Interviewer: The target is an ANTAR domain-containing protein from Cellulomonas pakistanensis, possibly just one domain of it: MTTPGPGADDRGDDREMWVLLEAQMERHATVNQAIGCLMARRGCDVDDALLILVEHCLHRHITIHEAATQALAGTV

The starting binder is a nanobody: QVQLVESGGGLVQPRGSLRLSCAASGFISDIILMSWYRQAPGKEREMVSTILVKGGATNYSDSVKGRFTISRDNAKNTVYLHMNSLKPEDTAVYYCNAFDGYDRPWGQGTQVTVSS

Structure prediction before any mutation:
């Protein structure tokens, strides 16, 4: 839980912060799922699976979330 | 925003050694991977070495394996490239890069020249 933004008791600011935090958590969850999927599929450890995702990002010029989505779909 | 500053480049004799430094500052908490690349005149920029921030796993290009070592200072967000057994072919501008899963900032580079 992050601290509230400037301006106390602003429901708009609180809602925006929650939406941003939720989106970040969902992106992390997708990446973690892809790591687990790669570990199982490739028979490798966490560091190797993460390296596969990162190298895919660098090669394809995509974000880690996009690479994770592709890994879950079986195209990595 | 992440800022990267390379240092430690210079002129060195063949078979000599040099240590490059890359200091990361700014919003650095999400960095996943830090890397060294190099670009010689007339050639494409190529990967030299990478290090995963978490876990510390490293990788090297075939041209530098056994001669170069990448390391990270646990107390600082500084990555080093220890270059040994330097050859004229290692002459290039060396660039530091960080990747946080979304953005891939680069440093301005540091020149390494190995005299022939």
């Amino acid at each position: 839980m992050t601290t509230p933004g400037p301006g106390a008791d602003d429901r708009g600011d609180d809602r925006e912060m929650w939406v941003l935090l939720e989106a970040q958590m969902e992106r992390h969850a997708t990446v973690n799922q892809a790591i687990g999927c790669l570990m199982a599929r490739r028979g490798c450890d966490v560091d190797d699976a993460l390296l596969i995702l990162v190298e895919h990002c660098l090669h394809r010029h995509i974000t880690i979330h996009e690479a994770a989505t592709q890994a879950l779909a079986g195209t990595v | 925003q992440v800022q990267l500053v390379e240092s430690g480049g210079g002129l060195v004799q063949p078979r000599g050694s040099l240590r490059l430094s890359c200091a990361a500052s700014g919003f650095i908490s999400d960095i996943i991977l830090m890397s060294w690349y190099r670009q010689a005149p007339g050639k494409e920029r190529e990967m030299v070495s990478t290090i995963l921030v978490k876990g510390g796993a490293t990788n090297y290009s075939d041209s530098v394996k056994g001669r170069f070592t990448i390391s990270r200072d646990n107390a600082k967000n500084t990555v080093y490239l220890h270059m040994n057994s330097l050859k004229p072919e290692d002459t290039a501008v060396y660039y530091c890069n960080a990747f946080d899963g979304y953005d891939r900032p680069w440093g301005q580079g540091t020149q390494v020249t190995v005299s022939s």

With each chain numbered sequentially, where do they meet?

Designer: Mainly along a helical stretch of the target carrying D47, L50, V54, C57 and L58, and around T63, I64 and R27. All three nanobody CDR loops take part. Every structure and binding effect here comes from computer prediction, not measurement.

Interviewer: Mutations are named on the binder. Does R104D make a better, worse or equivalent design?

Designer: A worse binder, by prediction. R104 in CDR3 rests against target L58, and with aspartate the complex cannot be placed reliably. A short acid presumably cannot replace arginine's long side chain.

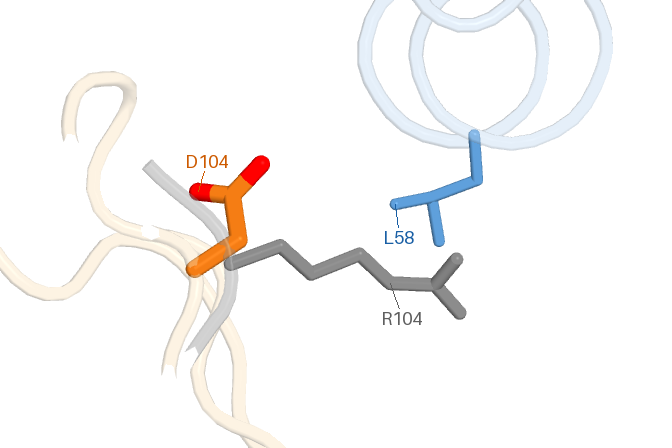
R104D near target L58, overlaid on the earlier pose, with the old side chain gray, the new one orange and target residues blue. Dashes in these pictures mark polar contacts in a single prediction; a bond that most other predictions lack is treated as absent in the text.

Interviewer: Should L33I/Y102Q go into affinity maturation?

Designer: It's optional; predicted binding seems unaffected, so the baseline stays. Isoleucine keeps CDR1's contact with target V54. In CDR3, Y102 hydrogen-bonds to target R27 and lies against T63 and I64, whereas glutamine only grazes T63. Those ring contacts may be dispensable, unless isoleucine compensates.

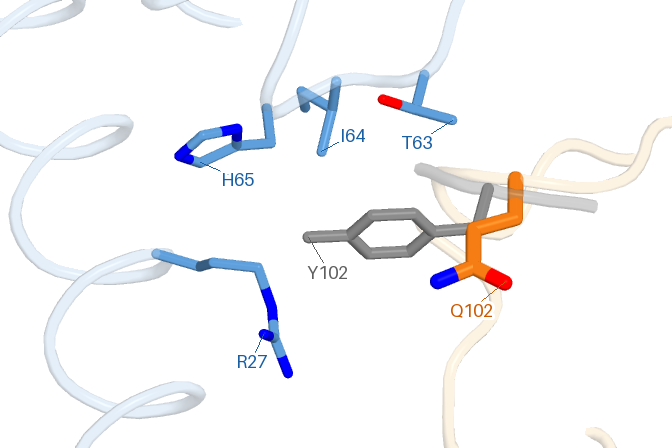
Y102Q beside target R27, T63, I64 and H65.

Interviewer: If the baseline acquires G55I/G101F, which way does binding move?

Designer: Downward, the prediction says. G55 in CDR2 skims target D47, and G101 in CDR3 makes a backbone hydrogen bond with target I64. No dependable pose remains, so crowding from either bulky replacement is only a guess.

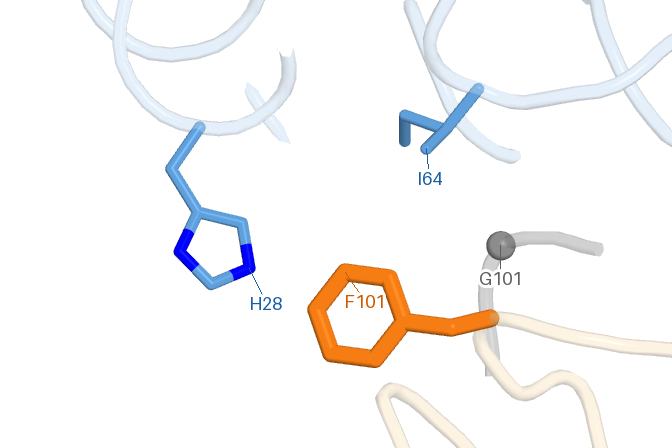
G101F near target H28 and I64, overlaid on the earlier pose.

Interviewer: Is L52I/G101S likely to reinforce the interaction?

Designer: No, it is predicted to undermine it. L52 in CDR2 sits against target D47 and L50, and G101 pairs with I64's backbone. The new placement is uncertain. Isoleucine's branching or the loss of glycine's flexibility could be responsible.

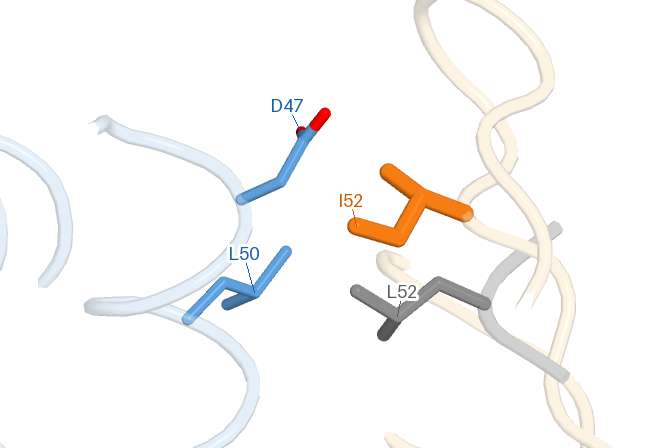
L52I beside target D47 and L50.

Interviewer: How do you rate N97L?

Designer: As a better binder in the model, and the new baseline. N97, at the base of CDR3, has no consistent target contact, while leucine reaches target L58. Binder L33 now meets L58 too, and R104 shifts from it to target H61. Surrounding L58 with hydrophobic side chains plausibly explains the gain.

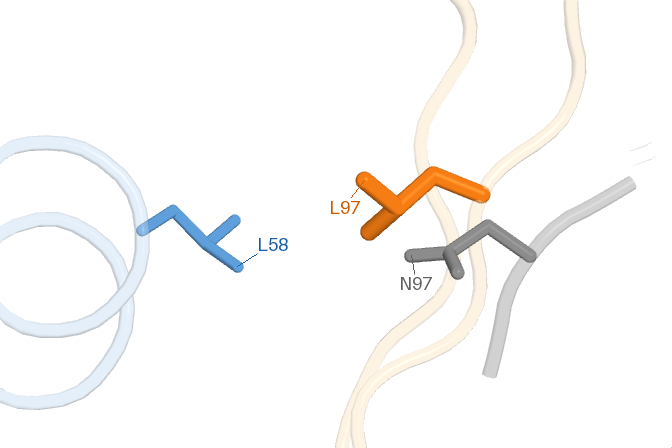
N97L beside target L58.

Interviewer: Does T58V/R104S belong in the maturation round?

Designer: No, it seems to weaken predicted binding. In CDR2, valine gives up T58's faint touch on target L51. R104 now hydrogen-bonds to the backbone of target C57 and I62 and leans on H61, but serine merely brushes target L58, which binder L33 also leaves. Losing arginine's reach looks the likelier cause.

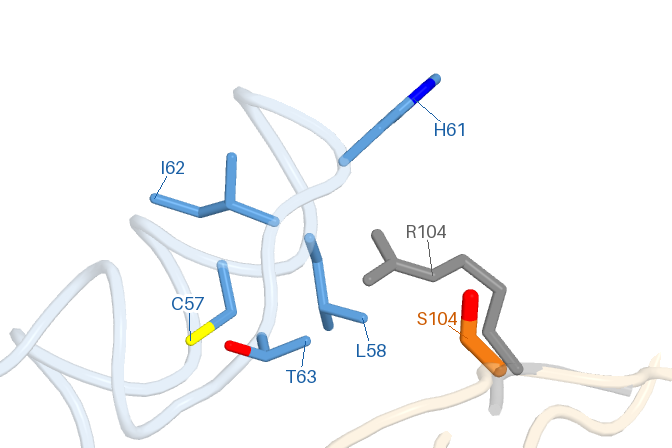
R104S near target C57, L58, H61, I62 and T63.

Interviewer: Suppose the baseline takes L33V/G55S. Where does binding go?

Designer: Sharply upward in the prediction, so both carry forward. Valine keeps target V54 while releasing L58. Serine turns glycine's glancing contact with target D47 into a hydrogen bond, and binder A57 settles against D47 too. A hydroxyl suits that carboxylate, though the two mutations share the credit.

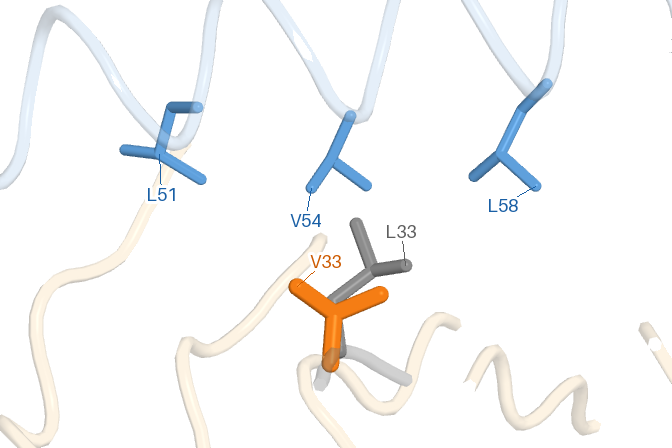
L33V near target L51, V54 and L58.

Interviewer: Would S55R/F99W strengthen the interaction?

Designer: No, it is expected to weaken it greatly. Arginine trades serine's hydrogen bond for a salt bridge with target D47. Tryptophan covers target V54, C57 and L58, as F99 does in CDR3, and R104 gains a hydrogen bond to target H61. But binder I32 loses L50, L52 loses D47, and G101 loses its bond to I64. The added bulk may displace the binder.

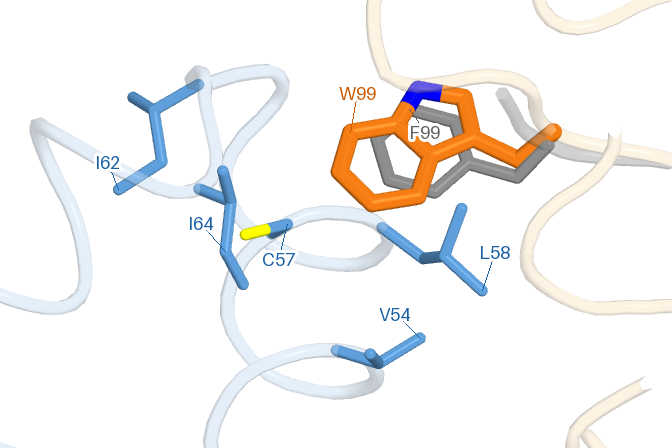
F99W near target V54, C57, L58, I62 and I64, with the old binder overlaid on the new pose.

Interviewer: Is L52T/S55P better, worse or equivalent?

Designer: Far worse, as modelled. L52 spans target D47, L50 and L51, while the shorter threonine keeps only L51. Proline touches D47 but cannot donate serine's hydrogen bond, and binder I32 loses L50. Both hydrophobic cover and polar pairing appear to suffer.

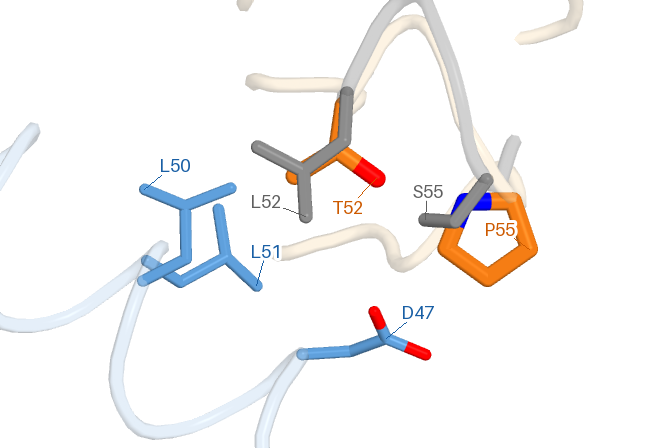
L52T/S55P beside target D47, L50 and L51.

Interviewer: Should V33L/Y102D go forward?

Designer: No, predicted binding falls steeply. Leucine still meets target V54, but aspartate drops tyrosine's contacts with target R27 and scarcely reaches T63. Glutamine lost similar contacts without apparent harm, so the cost may lie in the negative charge or in restoring the larger leucine.

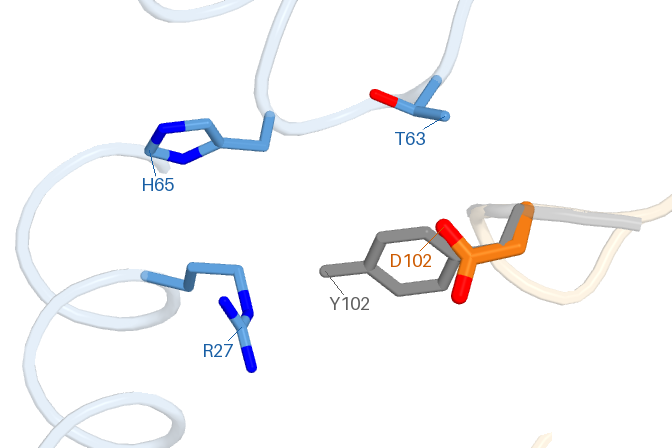
Y102D near target R27, T63 and H65.

Interviewer: With T50R added to the baseline, which way does binding move?

Designer: Probably nowhere; the prediction is flat and the baseline stands. T50 in CDR2 lightly touches target L51 and E55, and arginine forms a salt bridge with E55. The cost of stripping water from both charges may cancel the benefit.

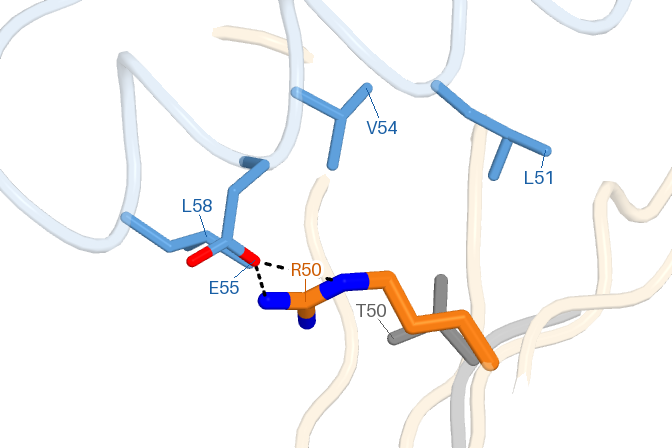
T50R near target L51, V54, E55 and L58.

Interviewer: Is V33D/L52I likely to reinforce things?

Designer: No, the model has it far weaker, with no trustworthy pose. V33 lies against target V54, and L52 against D47, L50 and L51. A charge should suit V54 poorly, but L52I also appeared in an earlier weakened design, so either could be responsible.

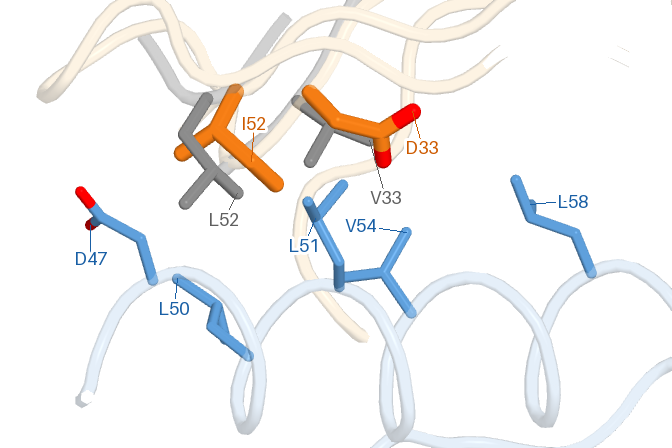
V33D/L52I near target D47, L50, L51, V54 and L58.

Interviewer: What is your assessment of V53T/L97N?

Designer: A much worse binder, by prediction. Position 53 in CDR2 has no stable target contact with either residue, while asparagine at 97 keeps only a trace of leucine's contact with target L58. That fits the gain from N97L alone, though V53T could affect loop shape.

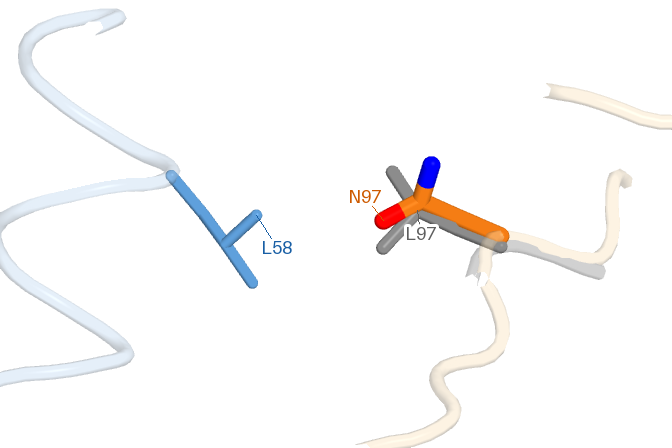
L97N beside target L58.

Interviewer: Should maturation include S35I/F99Y?

Designer: No, it seems to damage predicted binding badly. S35 in CDR1 sits at the fringe of target L58, and F99 covers V54, C57 and L58. The design has no convincing placement. Either isoleucine's bulk or tyrosine's hydroxyl might disturb that hydrophobic patch.

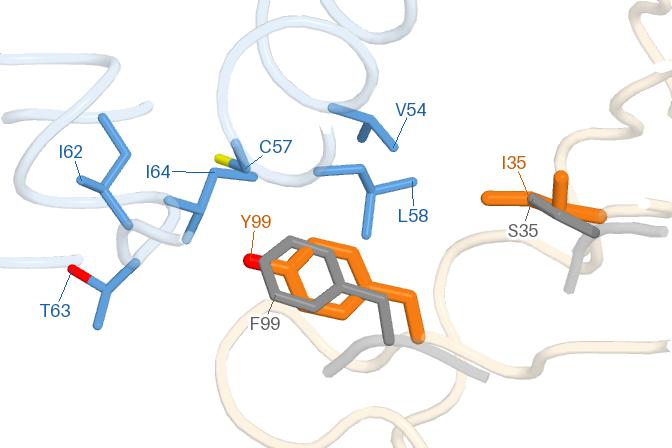
S35I/F99Y near target V54, C57, L58 and I62 to I64.

Interviewer: If the baseline gains V33T/T50I, what happens to binding?

Designer: It most likely rises, according to the model, and this becomes the baseline. Threonine, similar in shape to valine, keeps target V54. Isoleucine sits firmly against target L51 and E55, which T50 only skirted, while binder Y102 leaves R27. Fuller packing at 50 is a plausible reason, but neither mutation is isolated.

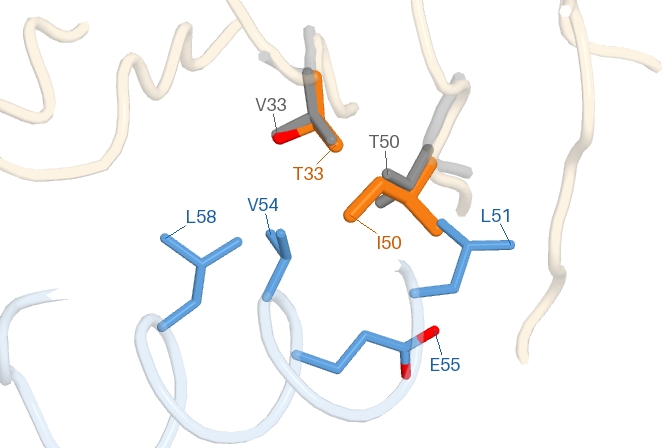
V33T/T50I beside target L51, V54, E55 and L58.

Interviewer: Does F99Q/Y102M reinforce the interaction?

Designer: No, it is predicted to undermine it severely, leaving the pose unresolved. F99 covers target V54, C57 and L58, whereas Y102 now rests just on T63. I suspect mainly the polar glutamine replacing a central ring, though methionine may contribute.

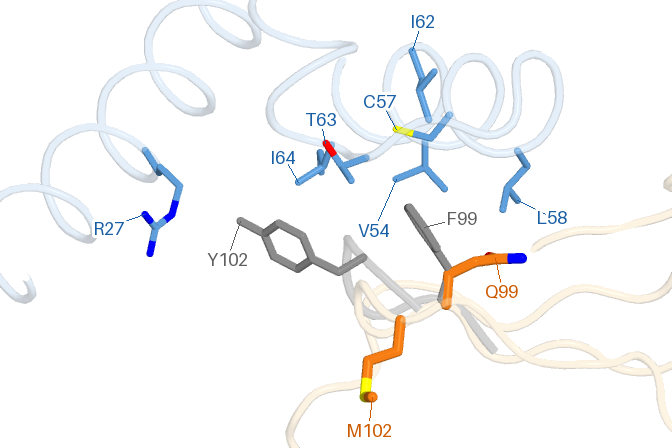
F99Q/Y102M near target R27, V54, C57, L58 and I62 to I64, overlaid on the earlier pose.

Interviewer: And F99W alone: better, worse or equivalent?

Designer: Far worse in the prediction. Tryptophan still touches target V54, C57 and L58, and binder R104 picks up L58. But binder I32 loses L50, G101 loses its backbone bond to I64, and Y102 loses T63. The larger ring apparently pushes other contacts apart, which could also explain S55R/F99W without implicating arginine.

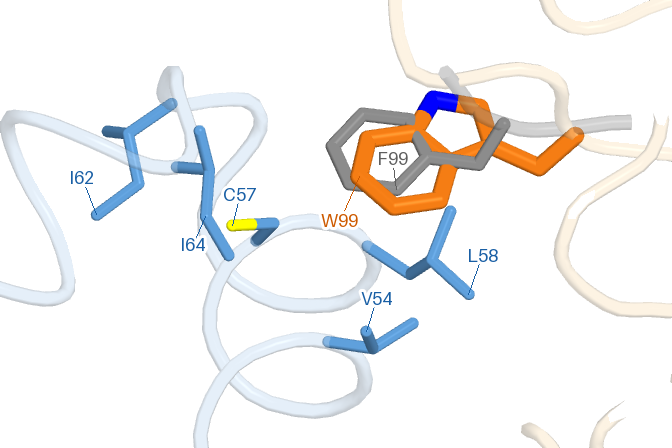
F99W near target V54, C57, L58, I62 and I64.

Interviewer: Which design comes out best overall?

Designer: The one carrying L33T/T50I/G55S/N97L, with a confidently modelled interface and far better predicted binding than the start: QVQLVESGGGLVQPRGSLRLSCAASGFISDIITMSWYRQAPGKEREMVSIILVKSGATNYSDSVKGRFTISRDNAKNTVYLHMNSLKPEDTAVYYCLAFDGYDRPWGQGTQVTVSS

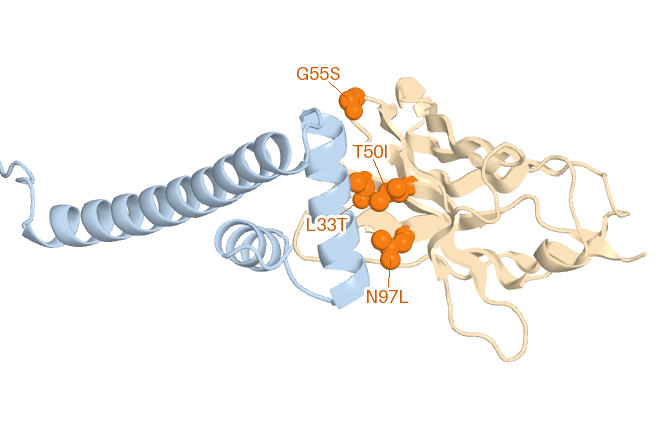
The final complex, with the target pale blue, the binder pale orange and side chains that differ from the start as orange spheres.

Interviewer: So what does this target want from a binder?

Designer: The predictions favor closely fitted hydrophobic cover along its helix: binder F99 over target V54, C57 and L58, L97 on L58, I32 on L50, I50 on L51 and E55, and L52 across D47, L50 and L51. Compact threonine or valine at 33 suits V54, and framework M47 adds contact with E55 and L58.

Around that core, they favor hydrogen bonds from binder S55 to target D47, N59 to E55, G101 to I64's backbone, and R104 to the backbone of C57 and I62. Y102's contact with R27 appears less important.

They argue against tryptophan at 99, aspartate at 104 and a return to asparagine at 97. Less certainly, because those mutations come in pairs, they discourage replacing L52 or G101, polar groups at 99, and acids at 33 or 102. An added salt bridge alone brings no predicted gain at 50.